The target, a peptidyl-tRNA hydrolase from Caudoviricetes, presented a site crowded with lysine and arginine. Each such side chain ends in a positive charge but has a long hydrocarbon stem, so a binder must pair with the tip, cover the stem, or do both. Nothing here was measured: the structures were modelled, and every effect on binding was inferred from a computed interface.

Target sequence: MEKPVLKYKCYILLREDLEMPQGKFAVQVGHGIDQAWSKYLEYKNSSNTNDIIAVSNFEDWVSEGRRKIVLRLKDEDHMNKIKEKIQSNSTEPYFVHDIFDYGFNFFDGLTQTGLIIYPTQCEISAVKRLRCW

Starting binder, a nanobody: EVQLLESGGGLVQPGGSLRLSCAASGRTSSINDMAWFRQAPGKERELVSEIWDTGITNYADSVKGRFTISRDNSKNTLYLQMNSLKPEDTAVYYCNADTKSNGVIIDYWGQGTLVTVSS

Backbone model:
């Protein structure tokens, strides 16, 4: 049997410049996924058409195997440019959210470590040229 | 369909300059973002610089301050001004463009142009 064609993916974009140790890096992926589930629950309580689509996308993503793609952001400036490009694309309905770490152990206080893009089958031009981790 | 053709590569001494060009033809009205990549022998292809449809640019750390990307949409041409060239800049440089139509993104690549930085 040929490999299935996976339509849905969840992009997790993490800052390379923070030089996170392996364990801290792994925790940021967890923070991003926690955010995605929190948004799913929020959207389930909504009758907004875009939110109904978001619920369906998430549930299809789950049934498909929850594929995640972790990509590199160079630094804070690059992260901000990428976020703005994602938000300004009016033809591709996807949701981008900030990933924060409270900074108790490695960082000196609250730090934005990256971005998460809620599960989607849309192709996203802003992440196309980002390197994988 | 989009076709990309690079030019301007050659042999140059360290500290020298080159300007690469990439002429786009075909269905150029659908071009969204453009970029330069490079590949040195035995290495993976890497992003050098990109320029978005909005004019926003990004650079690899290794070339920042030395290379300048620009595009002329009236000529459908992408440029890379390379100054203060170093031997580690030696590579085949590739033009890349993506097109976006009805949510579909398609990549196009040129044949590449060789840049050699050597004394």
């Amino acid at each position: 049997m040929e490999k299935p064609v996976l339509k849905y993916k969840c992009y997790i974009l993490l800052r390379e410049d923070l030089e996170m140790p392996q364990g801290k890096f792994a925790v940021q992926v967890g923070h991003g996924i926690d955010q995605a589930w929190s948004k799913y629950l929020e959207y389930k309580n909504s009758s907004n058409t875009n939110d109904i689509i978001a619920v369906s996308n998430f549930e299809d993503w789950v049934s498909e195997g929850r594929r995640k793609i972790v990509l590199r952001l160079k630094d804070e400036d690059h992260m901000n440019k990428i976020k703005e490009k994602i938000q300004s694309n009016s033809t591709e309905p996807y949701f981008v959210h900030d990933i924060f770490d409270y900074g108790f152990n490695f960082f000196d206080g609250l730090t934005q470590t990256g971005l998460i893009i809620y599960p989607t089958q849309c192709e996203i031009s802003a992440v196309k040229r980002l390197r994988c981790w | 369909e989009v076709q990309l053709l690079e030019s301007g590569g050659g042999l140059v001494q360290p500290g020298g300059s080159l300007r690469l060009s990439c002429a786009a033809s075909g269905r150029t009205s659908s071009i969204n973002d453009m970029a330069w990549f490079r590949q040195a022998p035995g290495k993976e292809r890497e992003l050098v610089s990109e320029i978005w449809d909005t004019g926003i640019t990004n650079y690899a750390d290794s070339v920042k301050g030395r290379f300048t990307i620009s595009r002329d949409n009236s000529k459908n041409t992408l440029y890379l001004q390379m100054n203060s060239l170093k031997p580690e800049d030696t590579a085949v440089y590739y033009c890349n463009a993506d097109t976006k139509s009805n949510g579909v993104i398609i990549d196009y690549w040129g044949q590449g142009t060789l840049v050699t930085v050597s004394s």

Residues are numbered sequentially along each chain, without an antibody numbering scheme. All substitutions were in the binder, and each mutant was built on and compared with the incumbent, the best design up to then.

## Mutant 1: D33Q+D53E

D33 in CDR1 formed salt bridges with target K85 and R129 and a backbone hydrogen bond to R129, while D53 in CDR2 also paired with K85. Against the incumbent, the predicted binding of D33Q+D53E was judged far worse. The mutant could not be placed reliably. Neutralizing one carboxylate and extending the other may have disrupted the charge pairing, though their effects could not be separated.

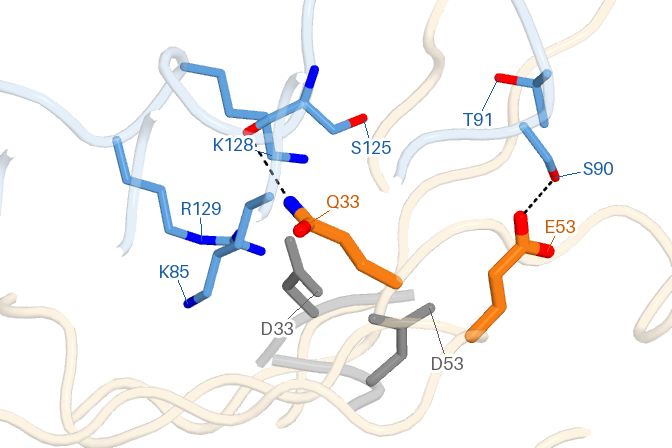
D33Q+D53E near target K85, S90, T91, S125, K128 and R129, with old side chains gray, new ones orange and target residues blue. Each close-up shows one of several predicted models, with close polar atoms joined by dashes; a bond that most other predictions lack is treated as absent in the text.

## Mutant 2: T57L

T57 in CDR2 hydrogen-bonded to target K81 through its backbone. T57L was annotated as affinity-reducing in the prediction, and its position on the target was uncertain. Leucine offers the same backbone groups, so threonine may have helped shape the strand that presented them.

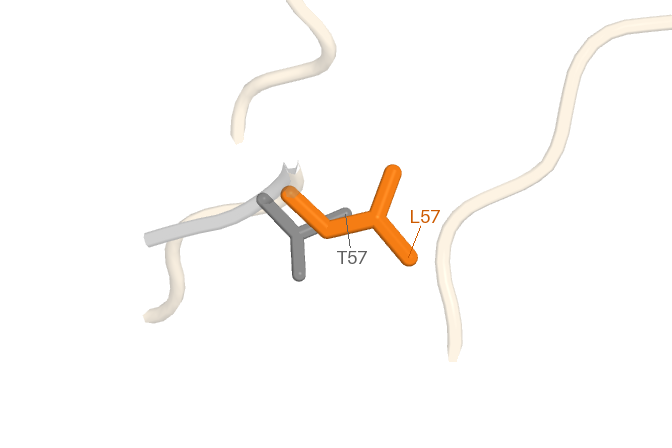
T57L, with no target residue close enough to draw.

## Mutant 3: I56L+N96A

I56 in CDR2 rested against target K81, and N96 in CDR3 hydrogen-bonded to target R129. One would expect I56L+N96A to bind far more weakly than the incumbent. No dependable arrangement emerged. Alanine cannot replace asparagine's side-chain hydrogen bonding, a plausible cause, but leucine's different branching could also have mattered.

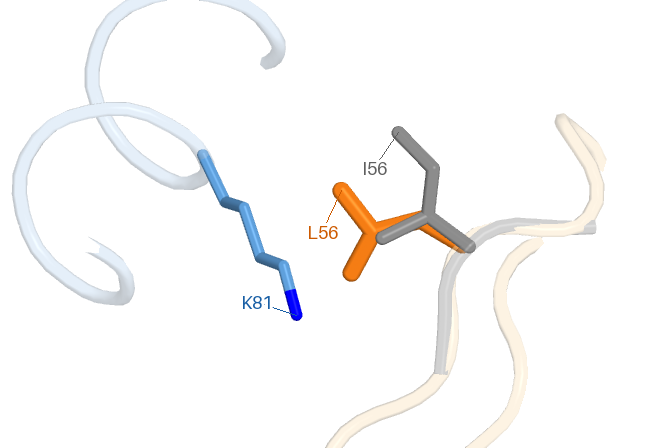
I56L beside target K81, with the mutant laid onto the earlier design's pose.

## Mutant 4: M34D+T57E

M34 in CDR1 only grazed target R129, and T57 made the backbone bond to target K81. The M34D+T57E complex was predicted to hold together less tightly than the incumbent's, and its geometry was unresolved. Position 34 usually faces a nanobody's core, where a charge is costly, and T57 had again been replaced. Either might have outweighed any attraction to the basic site.

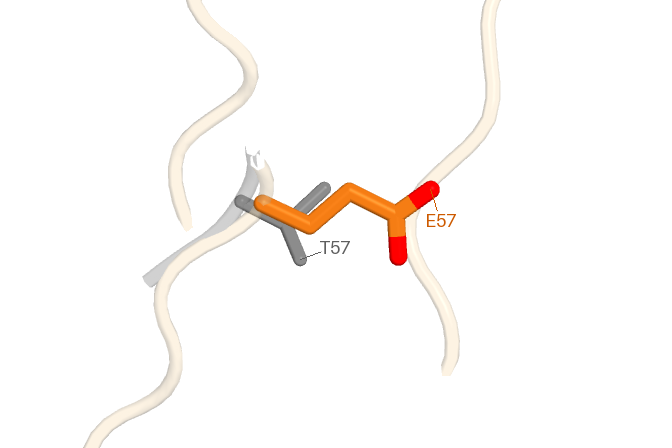
T57E, with no target residue near enough to be shown.

## Mutant 5: N32I+D33L

N32 in CDR1 brushed target K85 and S125, next to D33 and its salt bridges to K85 and R129. With N32I+D33L, predicted affinity fell sharply, and the model settled on no trustworthy placement. As in mutant 1, the D33 carboxylate was gone, which suggested that it mattered, although it was never changed alone.

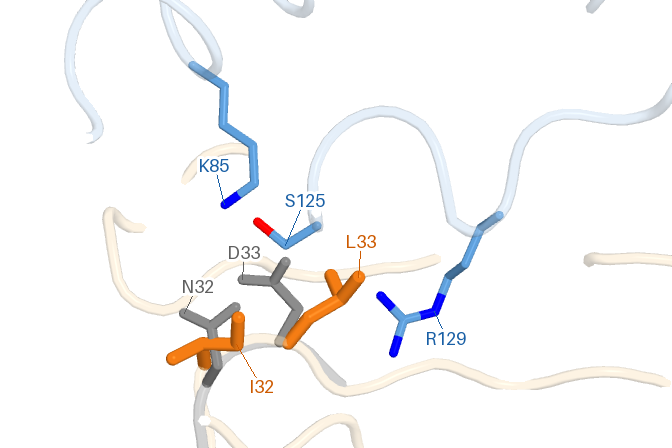
N32I+D33L near target K85, S125 and R129, with the mutant laid onto the earlier design's pose.

## Mutant 6: I56V

I56V trimmed one carbon from the side chain lying against target K81. Its predicted binding was judged better, and it became the incumbent. Valine still contacted K81, while binder D53 lost its salt bridge to target K85. The smaller branched residue may have fitted the lysine stem more easily, but the contacts did not clearly explain the gain.

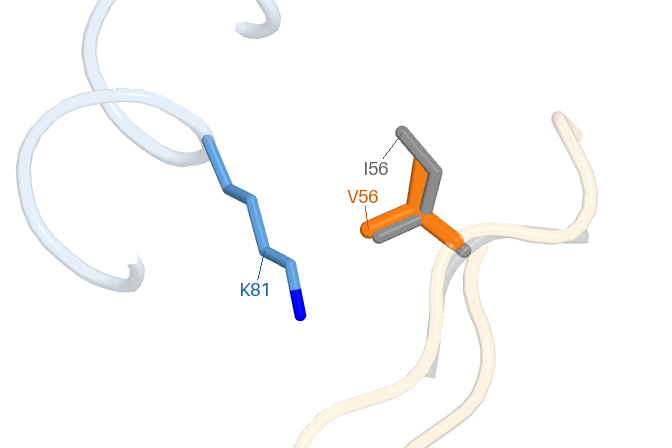
I56V beside target K81.

## Mutant 7: Y59W

Y59 in CDR2 made a backbone hydrogen bond to target K74. The computed annotation for Y59W was roughly affinity-neutral, so tyrosine stayed. Tryptophan kept the same bond, as befits a main-chain contact, and its larger ring found no additional partner.

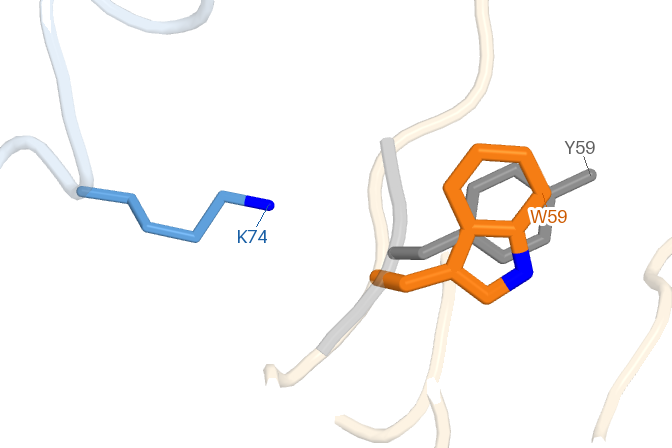
Y59W beside target K74.

## Mutant 8: A97L

A97 in CDR3 had only marginal contact with target R129. One would expect A97L to bind more tightly than the incumbent, and it was carried forward with I56V. Leucine was just as peripheral to R129, and the binder lost both the E50 salt bridge to R129 and the Y59 bond to target K74. Direct contacts did not account for the improvement; leucine may have supported the base of CDR3.

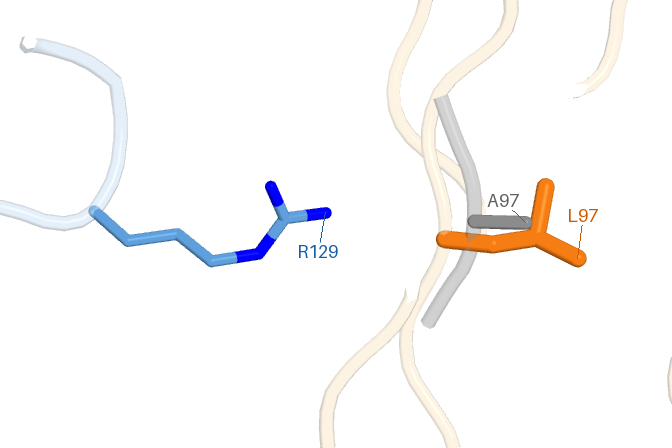
A97L near target R129.

## Mutant 9: N58V+D107L

N58 in CDR2 hydrogen-bonded to target K81, and D107 in CDR3 formed a salt bridge with target K128. The N58V+D107L complex was predicted to be tighter than the incumbent's, and both substitutions were kept. V58 now lay against target H78, and L107 against K128. In the framework, K64 moved clear of the like-charged target K74, while D61 approached the like-charged target D75.

Exposed polar pairs compete with water, so covering a histidine ring and a lysine stem may have been worth more than the bonds surrendered. Neither substitution could be credited alone.

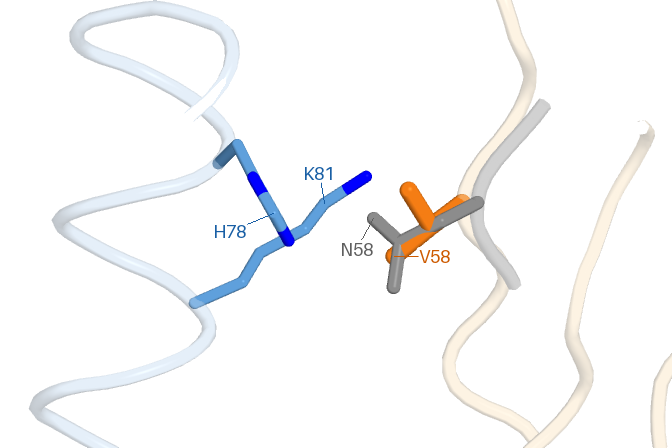
N58V near target H78 and K81.

## Mutant 10: G103Y+L107N

G103 in CDR3 skimmed target E123, and L107 leaned on target K128. With G103Y+L107N, computed affinity dropped steeply, and no reliable complex was obtained. Tyrosine may have strained a turn that needed glycine's flexibility, or asparagine may have been too polar to cover the lysine stem.

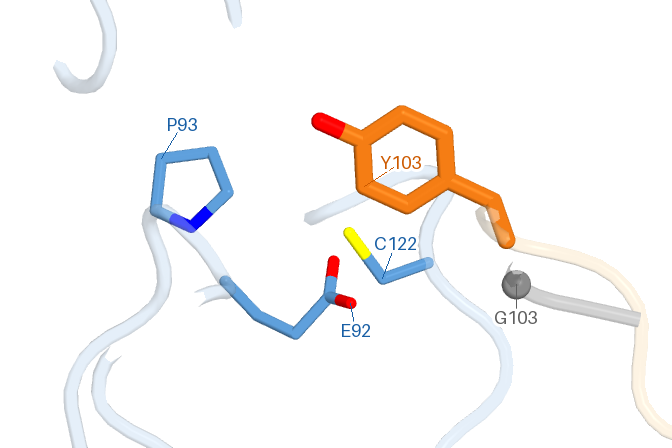
G103Y near target E92, P93 and C122.

## Mutant 11: V56D+L107I

V56 and L107 provided nonpolar contact with target K81 and K128, respectively. The predicted binding of V56D+L107I was judged far worse than the incumbent's. I107 still met K128, but D56 held no consistent target contact. Binder E50 came against target R129, and binder K64 returned near target K74. Lost contact at 56 was the likelier cause, though it was not isolated: an acid beside a lysine did not guarantee a salt bridge.

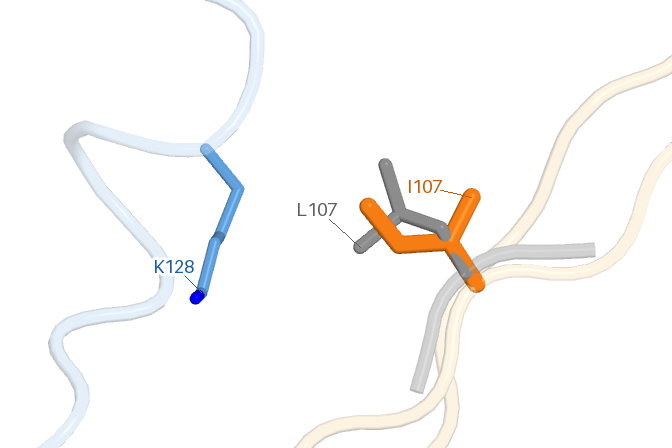
L107I beside target K128.

## Mutant 12: I105Y

I105 in CDR3 nestled against target E123, I124, S125 and K128, with a backbone hydrogen bond to E123. I105Y was annotated as strongly affinity-reducing in the prediction.

The binder shifted. Y105 instead lay against target E84, K85, S88 and N89, hydrogen-bonding to E84 and, through backbone, to N89. Binder D33 and D53 paired with target K81, but V56 left it, and binder W52 exchanged target I82 and K85 for H78. The ring probably did not fit isoleucine's niche, and the new contacts evidently did not compensate.

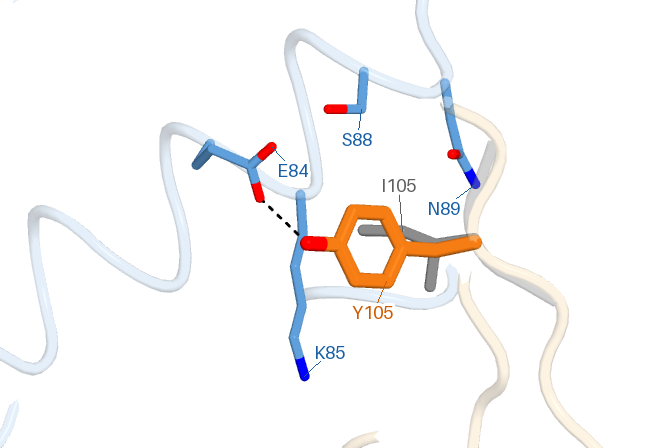
I105Y near target E84, K85, S88 and N89, with the old binder laid onto the new pose.

## Mutant 13: A35D

The methyl group of A35 in CDR1 sat against target R129. One would expect A35D to bind far more weakly than the incumbent. Its placement was uncertain. Despite the complementary charge, aspartate may have crowded the arginine or been buried unfavorably near the binder's existing acids.

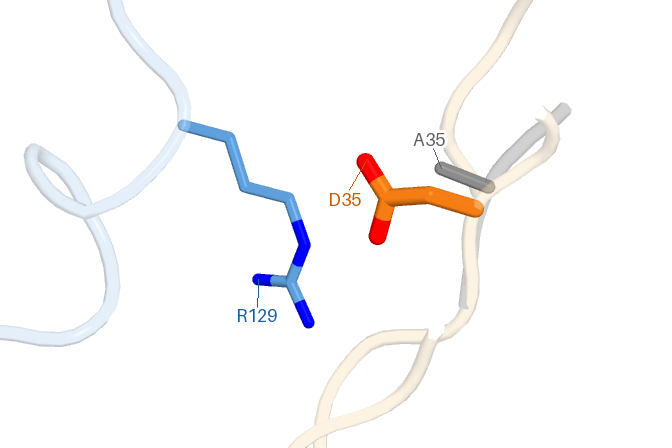
A35D beside target R129.

## Mutant 14: A35Y+D98T

A35 contacted target R129, and D98 in CDR3 formed a salt bridge with it. The A35Y+D98T complex was predicted to be much weaker than the incumbent's, and its orientation could not be established. Tyrosine, like aspartate, may have been too large at 35, but threonine also removed a charge partner of R129.

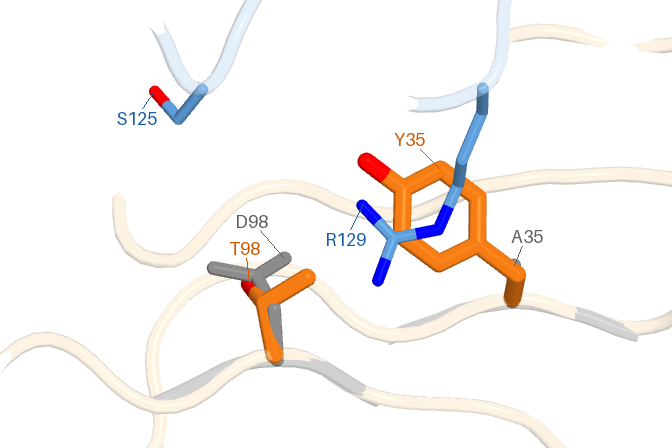
A35Y+D98T near target S125 and R129, with the mutant laid onto the earlier design's pose.

## Mutant 15: D53F

D53 by now made only glancing contact with target K85. With D53F, predicted affinity fell, and the incumbent stood. Phenylalanine found no lasting partner, and binder K64 again approached target K74. Aspartate may have supplied longer-range attraction to the basic surface even without a salt bridge.

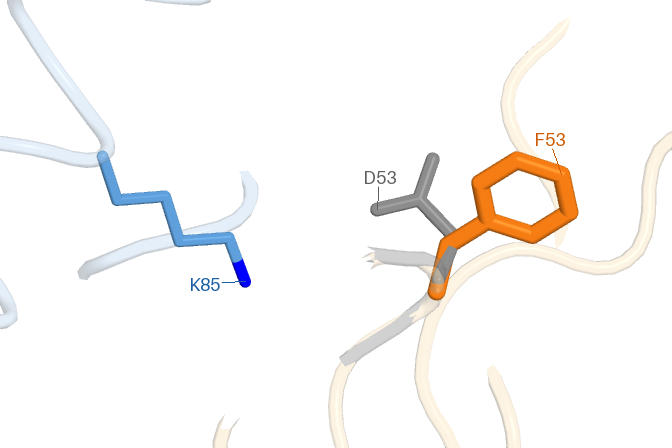
D53F near target K85.

## What the target wants

The best design was mutant 9, carrying I56V+N58V+A97L+D107L. Its interface was modelled with confidence, and its predicted binding was far better than the starting binder's.

Final sequence: EVQLLESGGGLVQPGGSLRLSCAASGRTSSINDMAWFRQAPGKERELVSEIWDTGVTVYADSVKGRFTISRDNSKNTLYLQMNSLKPEDTAVYYCNLDTKSNGVIILYWGQGTLVTVSS

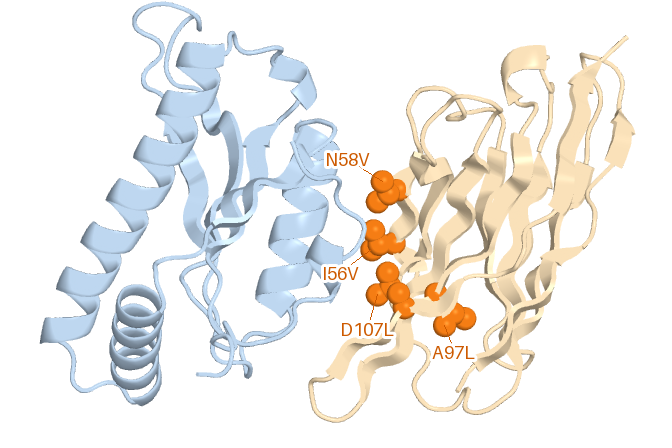
The final complex, with the target pale blue, the binder pale orange and side chains that differ from the start as orange spheres.

The predictions favored a closely fitted polar setting for target R129: a salt bridge from binder D98, hydrogen bonds from N96 and the D33 backbone, and nonpolar contact from F37 and a small A35. Binder D33 also paired with target K85, and D61 with target K74. Every mutant replacing D33, N96 or D98 fared far worse, though each carried a second substitution.

Elsewhere they favored nonpolar cover. Binder W52, never varied, spanned target K81, I82 and K85. Small branched valines at 56 and 58 met target K81 and H78, I105 fitted along target E123 to S125 and K128, and L107 covered K128. Threonine was preferred at 57, leucine at 97 and aspartate at 53, while 59 accepted tyrosine or tryptophan.

The predictions argued against enlarging A35, putting an aromatic ring at 53 or 105, and adding acids simply because the site was basic. They favored retaining the charge partners of target R129 and K85 while fitting aliphatic side chains against K81 and K128.